# Fitting a minibinder to beta-phosphoglucomutase

This site on bacterial beta-phosphoglucomutase poses a mixed chemical problem. Aromatic and aliphatic side chains lie where a helix meets a sheet, among polar groups and charged loops. A partner must cover the oily surface while compensating any polar group it takes away from water.

We begin with a 72-residue minibinder and compare each mutant with the current lead, the best design so far. All structures and binding effects here come from computation, not measurement.

Target sequence: MKNKLAIFDLDGTLFDTKQVNYQAYRDALGRYSIELSEEYFFSNCFGRYYKDFLSEIVKDTLLIEKVHLVKKNIYSKMLDKSKKNIHLFNFIEAIREDYYIAIVTTASRKNTMDILEYYGYETYFDMIVTAEDVINMKPYPDGFLYVMKRFNINAENTSIFEDSPIGIEAAKDTGAAVFTVNQF

Starting binder: VITINFDDEEEMMEELDRIFDFLEHNPTLDDIILNFPDDDDDEDESEEEREERYQLFANGFRRIMELRARKR

Folding the sequences together gives this model.
């Protein structure tokens, strides 16, 4: 029985998905005649929960959900524009014999499984927590705490790997060790 | 803030040693930043050498977590 836990963010940590997410949202918004620039998306949207950033672009709540649904369906067609963090995956392989390995992401379950399946990792992680599994998104620590509680592993034995300011804020609130992953 | 660079084994081990020393004297760990090399391969590095470098970091990581847990 493992007594140590490593938790990883998905977007920007395990995979570079900036172009995948940008092009999926650009095309989804384009169906409703709404433009989305690359600069705006990378600076203001990437890494954030869709309700938070789309509400700044689209005022109609029903349209936000329609855009998000369309984006979720486009995402899998854009996966050739993603990049795996091979170095981080090699590290995970080196520690997984004595660590539980989990994902906590603001991404939808569909898109999380889309990219994991694309790279052959659909059964690699011990637990996957997505936006649908928690009430409060990052910067609240809810997803991280959920994993820690599920495995009954305290903060002293937990490490969290993140790339975004809101994810790092959430991670620090758990008391776990926080490792910031730079661009790859 | 302590930055670990995976480009150079000697530099990586020096950064890890500084973290170990810090943890011997402090109950908390500052932010650790992980810099991974671009997919630019070291042309002279064999697959076995690359695996050894990841194992060295993994063992350093394990020691970081052990030292941190003992102080808490």
């Amino acid at each position: 029985m493992k007594n140590k836990l490593a938790i990883f963010d998905l977007d920007g940590t395990l995979f570079d998905t900036k172009q995948v997410n940008y092009q999926a949202y650009r095309d989804a918004l384009g169906r409703y005649s709404i433009e989305l620039s690359e600069e705006y998306f990378f600076s203001n949207c990437f890494g954030r929960y869709y309700k938070d950033f789309l509400s700044e672009i689209v005022k109609d709540t029903l349209l936000i959900e329609k855009v998000h649904l369309v984006k979720k369906n486009i995402y899998s067609k854009m996966l050739d524009k993603s990049k795996k963090n091979i170095h981080l995956f090699n590290f995970i392989e080196a520690i997984r014999e004595d660590y539980y390995i989990a994902i906590v992401t603001t991404a939808s379950r569909k898109n999380t499984m889309d990219i994991l399946e694309y790279y052959g990792y659909e059964t690699y992680f011990d637990m996957i927590v997505t936006a649908e599994d928690v009430i409060n998104m990052k910067p609240y620590p809810d997803g991280f705490l959920y994993v820690m509680k599920r495995f009954n592993i305290n903060a002293e034995n937990t490490s969290i790997f993140e790339d975004s300011p809101i994810g790092i804020e959430a991670a620090k609130d758990t008391g776990a060790a926080v490792f910031t992953v730079n661009q790859f | 803030v302590i930055t670990i660079n995976f480009d150079d084994e000697e530099e990586m081990m020096e950064e890890l040693d500084r973290i170990f020393d810090f943890l011997e004297h402090n109950p908390t760990l500052d932010d650790i930043i992980l810099n991974f090399p671009d997919d630019d391969d070291d042309e002279d590095e064999s697959e076995e050498e690359r695996e050894e470098r990841y194992q060295l970091f993994a063992n350093g990581f394990r020691r970081i977590m052990e030292l941190r847990a003992r102080k808490r």

## 1. Asp39Glu

Binder Asp39, in the second helix, forms a salt bridge with target Lys83. Lengthening it to glutamate basically leaves predicted binding as it was.

Glu39 keeps the bridge and also rests against the lysine. The same charge probably does the same job, and the lead is unchanged.

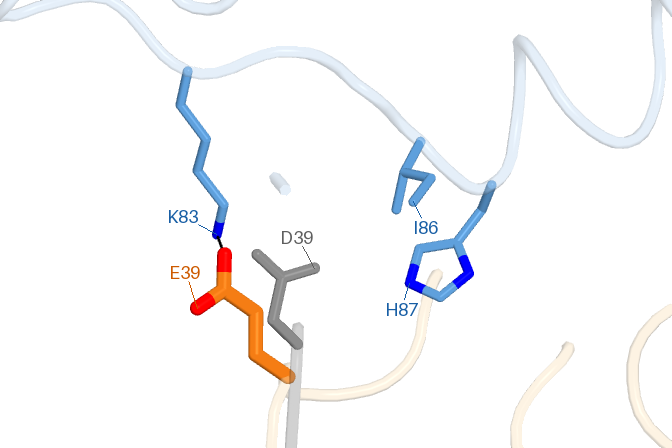
Asp39Glu beside target Lys83, Ile86 and His87, with the old side chain gray, the new one orange and target residues blue. Here and below, any dashes link polar atoms that lie close in one sampled model; only those that persist from model to model count as bonds in the text.

## 2. Met65Ile

Binder Met65, in the third helix, lies against target Asn157, Ser159 and Ala177. Met65Ile versus the current lead: predicted binding is far worse.

Ile65 touches target Phe91, Phe161 and Phe179 instead, while binder Phe61 loses target Ile95 and Tyr99. The short, branched side chain may lack methionine's reach and seat the helix differently. Met65 stays.

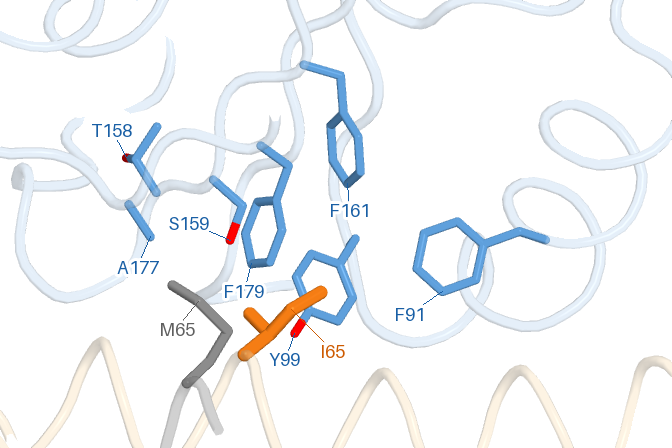
Met65Ile among target Phe91, Ser159, Phe161, Ala177 and Phe179.

## 3. Asp31Glu, Asn35Ser and Phe61Met

Binder loop residue Asp31 pairs with target Lys172, and strand residue Asn35 hydrogen-bonds to target Asn182. Helical Phe61 fills a target pocket of Phe91, Ile95, Tyr99, Ser159, Phe161 and Phe179. If all three replacements are made, binding is expected to be much poorer.

Glu31 and Ser35 preserve those polar links, but Met61 reaches only the pocket's phenylalanines. Losing the ring may matter, though the rejected trio does not isolate it.

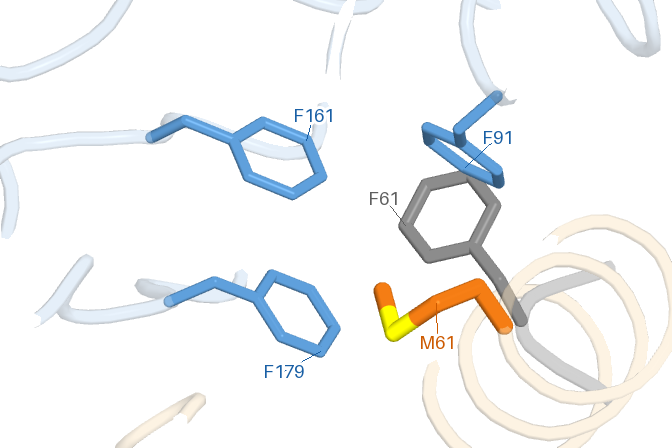
Phe61Met near target Phe91, Phe161 and Phe179, with the old binder laid onto the new pose.

## 4. Phe36Tyr, Pro37Tyr and Phe61Trp

In the binder's loop, Phe36 touches target His87, Leu88 and Val181, and the Pro37 backbone hydrogen-bonds to that histidine. Binder Phe61 occupies the aromatic pocket. Think of these enlargements as a major downgrade to predicted binding.

No reliable bound arrangement emerges, and the mutant is dropped. Crowding is plausible, but there are no contacts to confirm it.

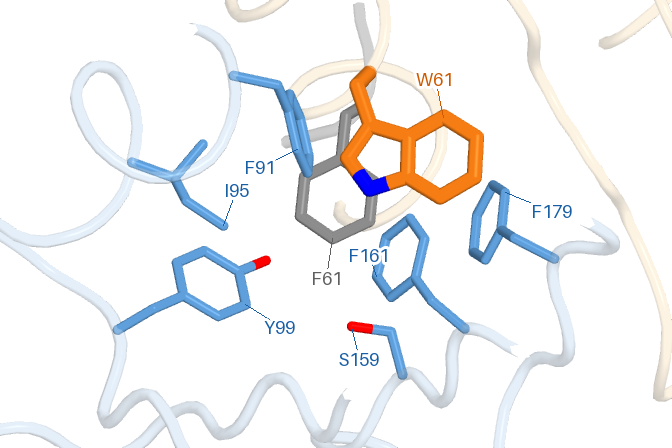
Phe61Trp laid onto the earlier pose, among target Phe91, Tyr99, Phe161 and Phe179.

## 5. Asp31Ala, Phe36Ser and Tyr54Arg

Binder Asp31 supplies the bridge to target Lys172, Phe36 covers the patch around target His87, and helical Tyr54 contacts target His87 and Asn90. What these replacements do is sharply reduce predicted binding.

Ser36 only grazes the histidine, and Arg54 keeps just the asparagine. The binder shifts, and its Leu34 loses backbone hydrogen bonds to target Thr180 and Asn182. Removing the loop's aromatic anchor may loosen the adjoining strand, although the replacements cannot be judged separately. None is kept.

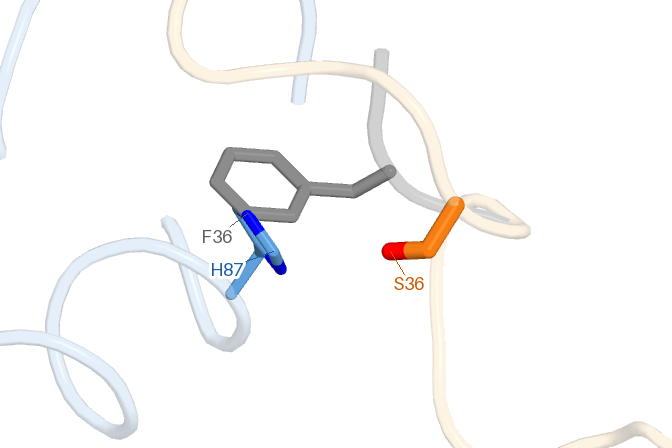
Phe36Ser beside target His87, with the old binder laid onto the new pose.

## 6. Phe61His

The pocket around binder Phe61 is mostly hydrophobic, but includes the hydroxyls of target Tyr99 and Ser159. Set against the current lead, Phe61His is predicted to bind better.

His61 still touches target Phe91, Tyr99 and Phe179, and adds a hydrogen bond to target Ser159. Binder Phe57 and Ile64 also reach target Phe179. A compact, flat ring with a polar nitrogen seems to suit both sides of the pocket's chemistry. This mutant becomes the lead.

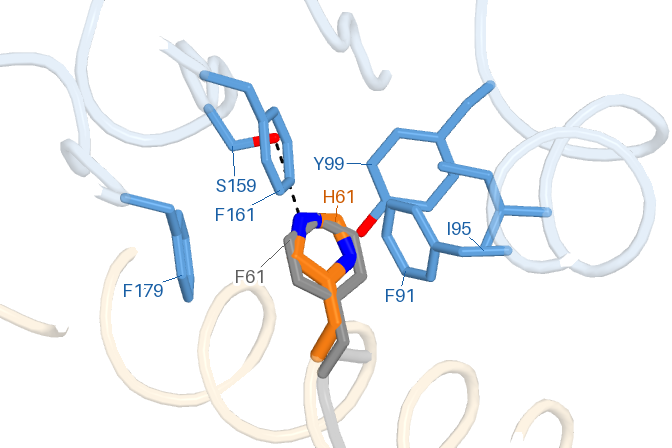
Phe61His among target Phe91, Tyr99, Ser159 and Phe179.

## 7. Ala58Ile

Binder Ala58, in the third helix, presents a methyl group to target Phe91. If it becomes isoleucine, binding is expected to be poorer.

Ile58 adds contact with target Ala94, while binder Arg62 loses its hold nearby. The extra bulk probably wedges against the target helix where little room is available. Alanine is retained.

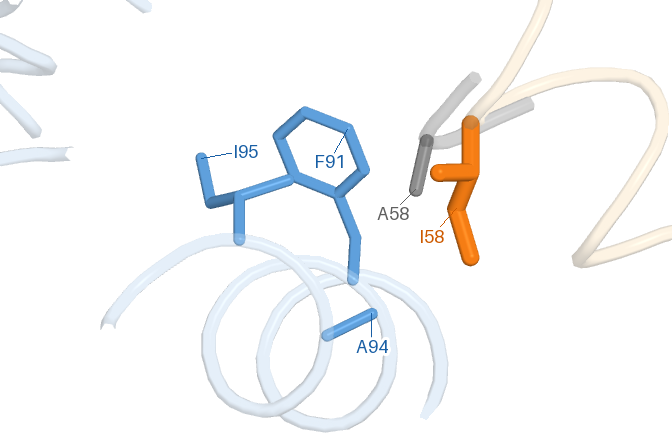
Ala58Ile facing target Phe91, Ala94 and Ile95.

## 8. Asp42Glu

Binder Asp42, in the second helix, has no consistent contact with the target. Think of Asp42Glu as neutral for predicted binding.

Glu42 reaches target His87 and hydrogen-bonds to it, while binder Ile64 loses target Phe179. The new bond may merely replace one with water. The lead stands.

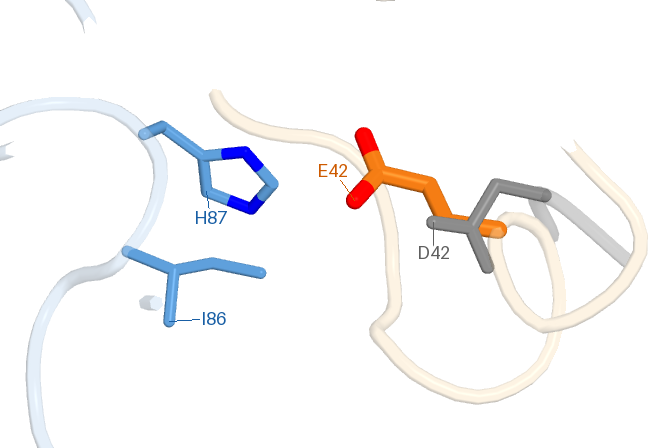
Asp42Glu near target Ile86 and His87.

## 9. Asp31Pro and Tyr54Thr

Binder Asp31 pairs with target Lys172, while Tyr54 hydrogen-bonds to target His87 and touches target Asn90. The net effect of replacing both is to boost predicted binding.

Pro31 rests against target Lys172 and Val178, Thr54 keeps the asparagine contact, and binder Ile33 meets target Asn182. Proline may steady the entrance to the strand, but either replacement could be responsible. Both are carried forward.

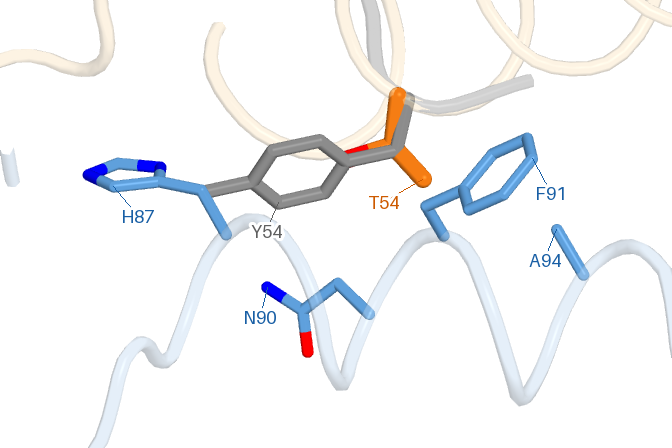
Tyr54Thr beside target His87, Asn90, Phe91 and Ala94.

## 10. Leu34Ile

Binder strand residue Leu34 touches target Phe161 and Phe179, with backbone hydrogen bonds to target Thr180 and Asn182. Leu34Ile versus the current lead: computed binding is equivalent.

Ile34 preserves all these contacts, suggesting that either isomer can cover the rings. The lead keeps leucine.

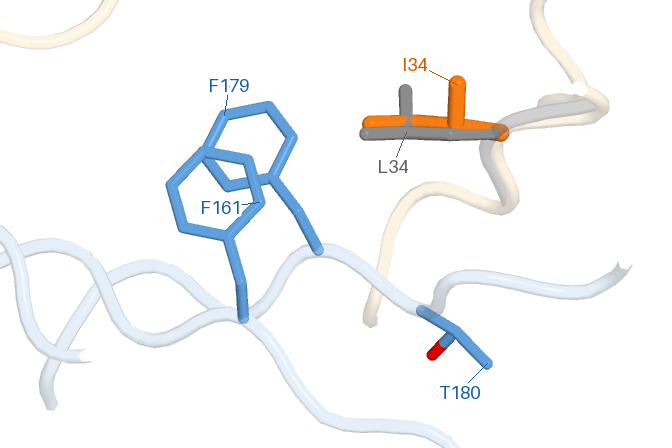
Leu34Ile against target Phe161, Phe179 and Thr180.

## 11. Ile32Gln

Binder Ile32, on the same strand, pairs its backbone with target Val178 and Thr180 and leans on target Phe179. If glutamine takes its place, binding is expected to be far poorer.

The mutant cannot be placed with confidence and is discarded. A flexible, polar amide probably covers the phenylalanine poorly and supports the strand less well than a beta-branched side chain.

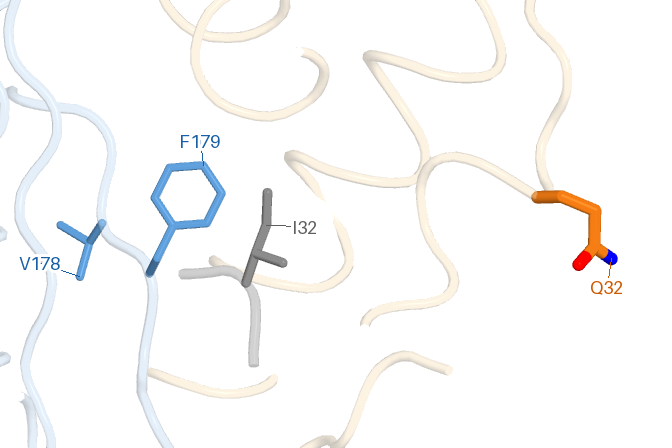
Ile32Gln laid onto the earlier pose, beside target Val178 and Phe179.

## 12. Ile32Val, Asp38Thr and Arg72Gln

Binder Ile32 covers target Phe179, loop residue Asp38 only brushes target Lys83 and Phe184, and terminal Arg72 touches target Glu156. Think of this combination as an upgrade to predicted binding.

Val32 and Gln72 preserve their predecessors' contacts, while Thr38 settles against target Gln183 and Phe184. That added packing is a plausible source of the gain, though it is not tested alone. All three enter the lead.

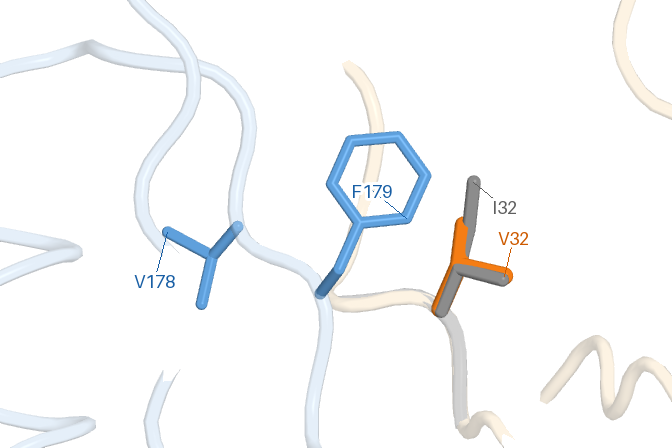
Ile32Val beside target Val178 and Phe179.

## 13. Leu34Ile, Ala58Ile and Arg68Ile

Binder Leu34 and Ala58 contact the target's phenylalanines. Arg68, late in the third helix, hydrogen-bonds to the backbone of target Ala155 and Gly175. What the three isoleucines do is reduce predicted binding.

Ile34 keeps its contacts, Ile58 adds target Ala94, and Ile68 trades the hydrogen bonds for contact with target Glu156. The earlier single mutants implicate Ala58Ile more than Leu34Ile, leaving the cost of Arg68Ile uncertain. The lead is unchanged.

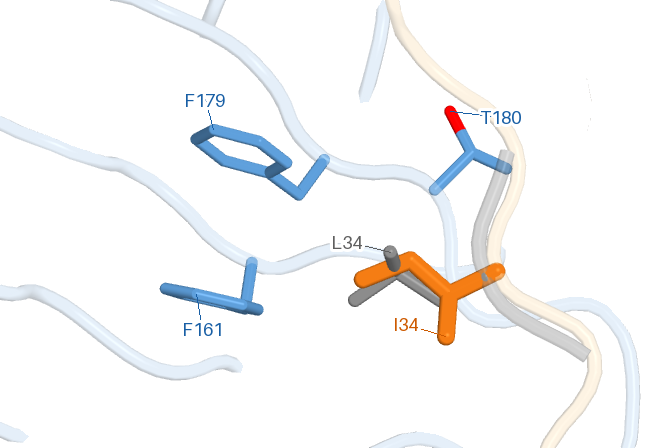
Leu34Ile with target Phe161, Phe179 and Thr180.

## 14. Gln72Leu

Gln72, at the binder's tip, touches target Glu156. Compared with the current lead, Gln72Leu comes out about equal in predicted binding.

Leu72 finds no lasting partner, suggesting that this terminal contact contributes little. Glutamine stays.

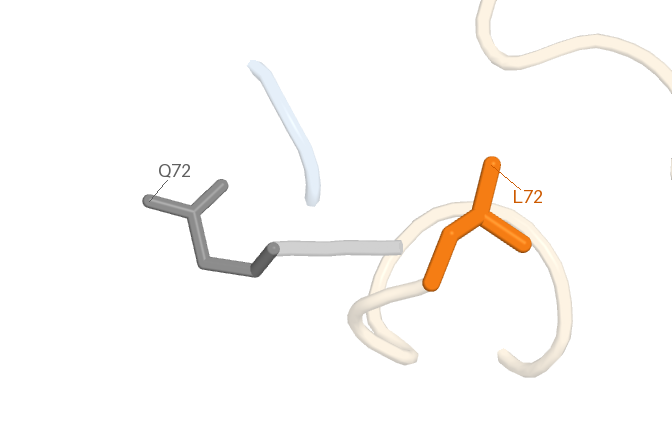
Gln72Leu, with the old binder laid onto the new pose and no target residue close enough to draw.

## 15. Leu34Ile, Phe36Leu and Thr54Met

Binder Leu34 covers target Phe161 and Phe179, and Thr54 meets target Asn90. Binder Phe36 nestles among target His87, Leu88, Val181 and Phe184, its backbone bonded to target Gln183. If all three are replaced, expected binding is much poorer.

No dependable pose is found, and the mutant is set aside. Since Leu34Ile alone is tolerated, suspicion falls on the lost ring at 36, though Met54 may contribute.

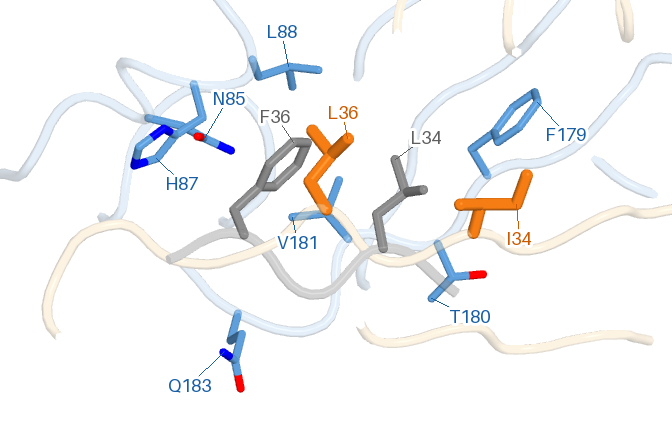
Phe36Leu and Leu34Ile laid onto the earlier pose, near target His87, Leu88, Phe179 and Val181.

## 16. Phe57Leu and Gln72Leu

From the binder's third helix, Phe57 contacts target Phe91, Phe161 and Phe179, while terminal Gln72 touches target Glu156. Regard this pair as a large downgrade to modelled binding.

Leu57 reaches only target Phe91, and Leu72 keeps the terminal contact. Because Gln72Leu alone is neutral, the likely cause is losing a ring that spans the target's helix and sheet. Neither replacement is kept.

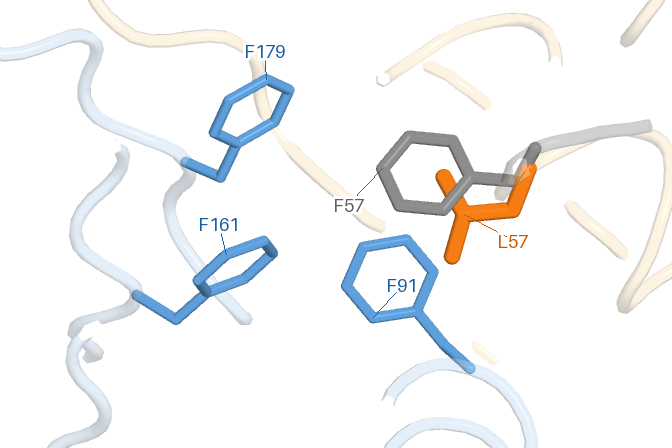
Phe57Leu among target Phe91, Phe161 and Phe179.

## 17. Arg62Glu

Binder Arg62, in the third helix, hydrogen-bonds to the backbone of target Ala94, touches target Ile95 and forms a salt bridge with target Asp98. Reversing its charge essentially leaves predicted binding as it was.

Glu62 instead pairs with target Lys4 and hydrogen-bonds to target Tyr99. Having partners of both signs nearby probably lets one network substitute for the other. The lead retains arginine.

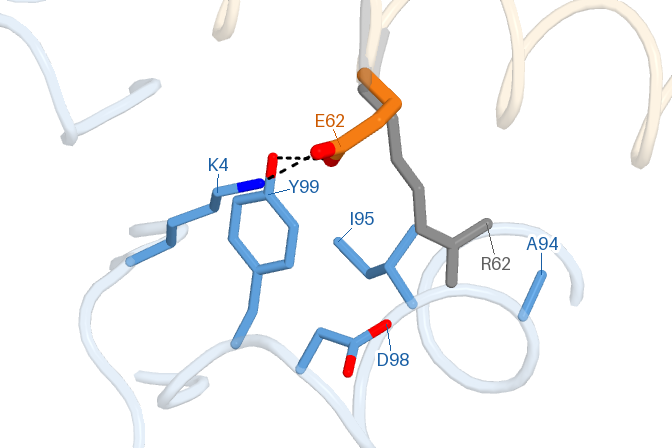
Arg62Glu among target Lys4, Ala94, Asp98 and Tyr99.

## 18. Asp42Glu

In the current lead, binder Asp42 now hydrogen-bonds to target His87. Asp42Glu versus this lead: predicted binding is equivalent.

Glu42 bonds to the same histidine, so its extra reach apparently adds nothing. Aspartate stays.

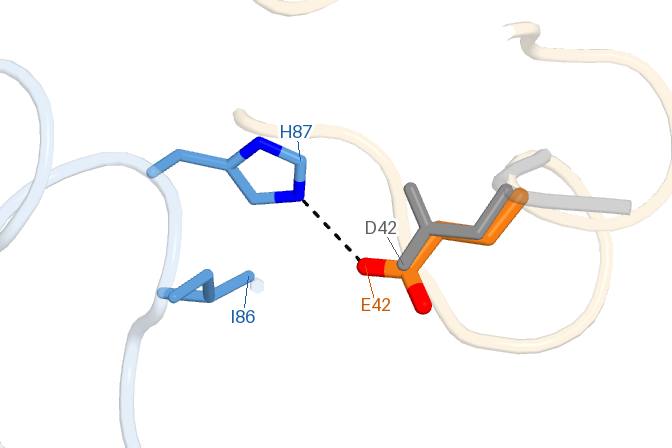
Asp42Glu beside target Ile86 and His87.

## The resulting design

The best design overall is mutant 12, which carries Asp31Pro, Ile32Val, Asp38Thr, Tyr54Thr, Phe61His and Arg72Gln. It is predicted to bind far better than the starting binder, with a confidently modelled interface.

Final binder: VITINFDDEEEMMEELDRIFDFLEHNPTLDPVILNFPTDDDDEDESEEEREERTQLFANGHRRIMELRARKQ

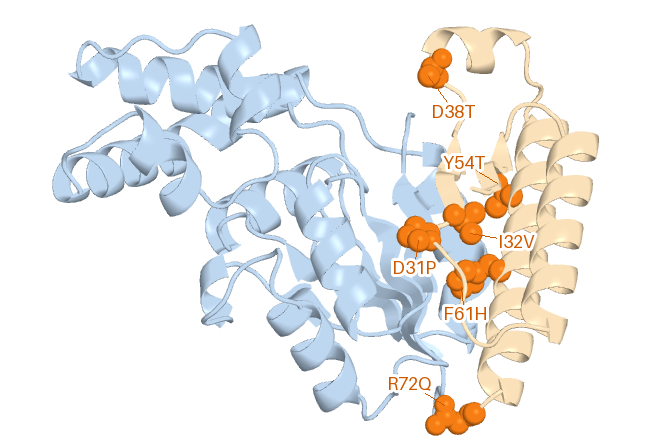
The whole final complex, with the target pale blue, the binder pale orange and side chains that differ from the start as orange spheres.

## What this target wants from a binder

The predictions favor a binder strand whose backbone pairs with target Val178, Thr180 and Asn182, alongside a helix covering target Phe91, Phe161 and Phe179. On that strand, they favor valine or isoleucine at 32 and leucine or isoleucine at 34. Phenylalanine at 36 appears to anchor the following loop, although it is only ever replaced in combination.

On the binder helix, the preferred pattern is a broad aromatic ring at 57, a small side chain at 58 and a long, flexible methionine at 65. Histidine suits 61, probably because it combines ring packing with a hydrogen bond to target Ser159. Binder Pro31 with Thr54, and Thr38 with Val32 and Gln72, are favored as groups. The replacements tried singly at binder positions 39, 42, 62 and 72 change little, even when they add a hydrogen bond.

The predictions argue against a polar side chain like glutamine at 32, leucine at 57, and isoleucine at 58 or 65. With less certainty, they also discourage replacing binder Phe36 or putting methionine or tryptophan at 61.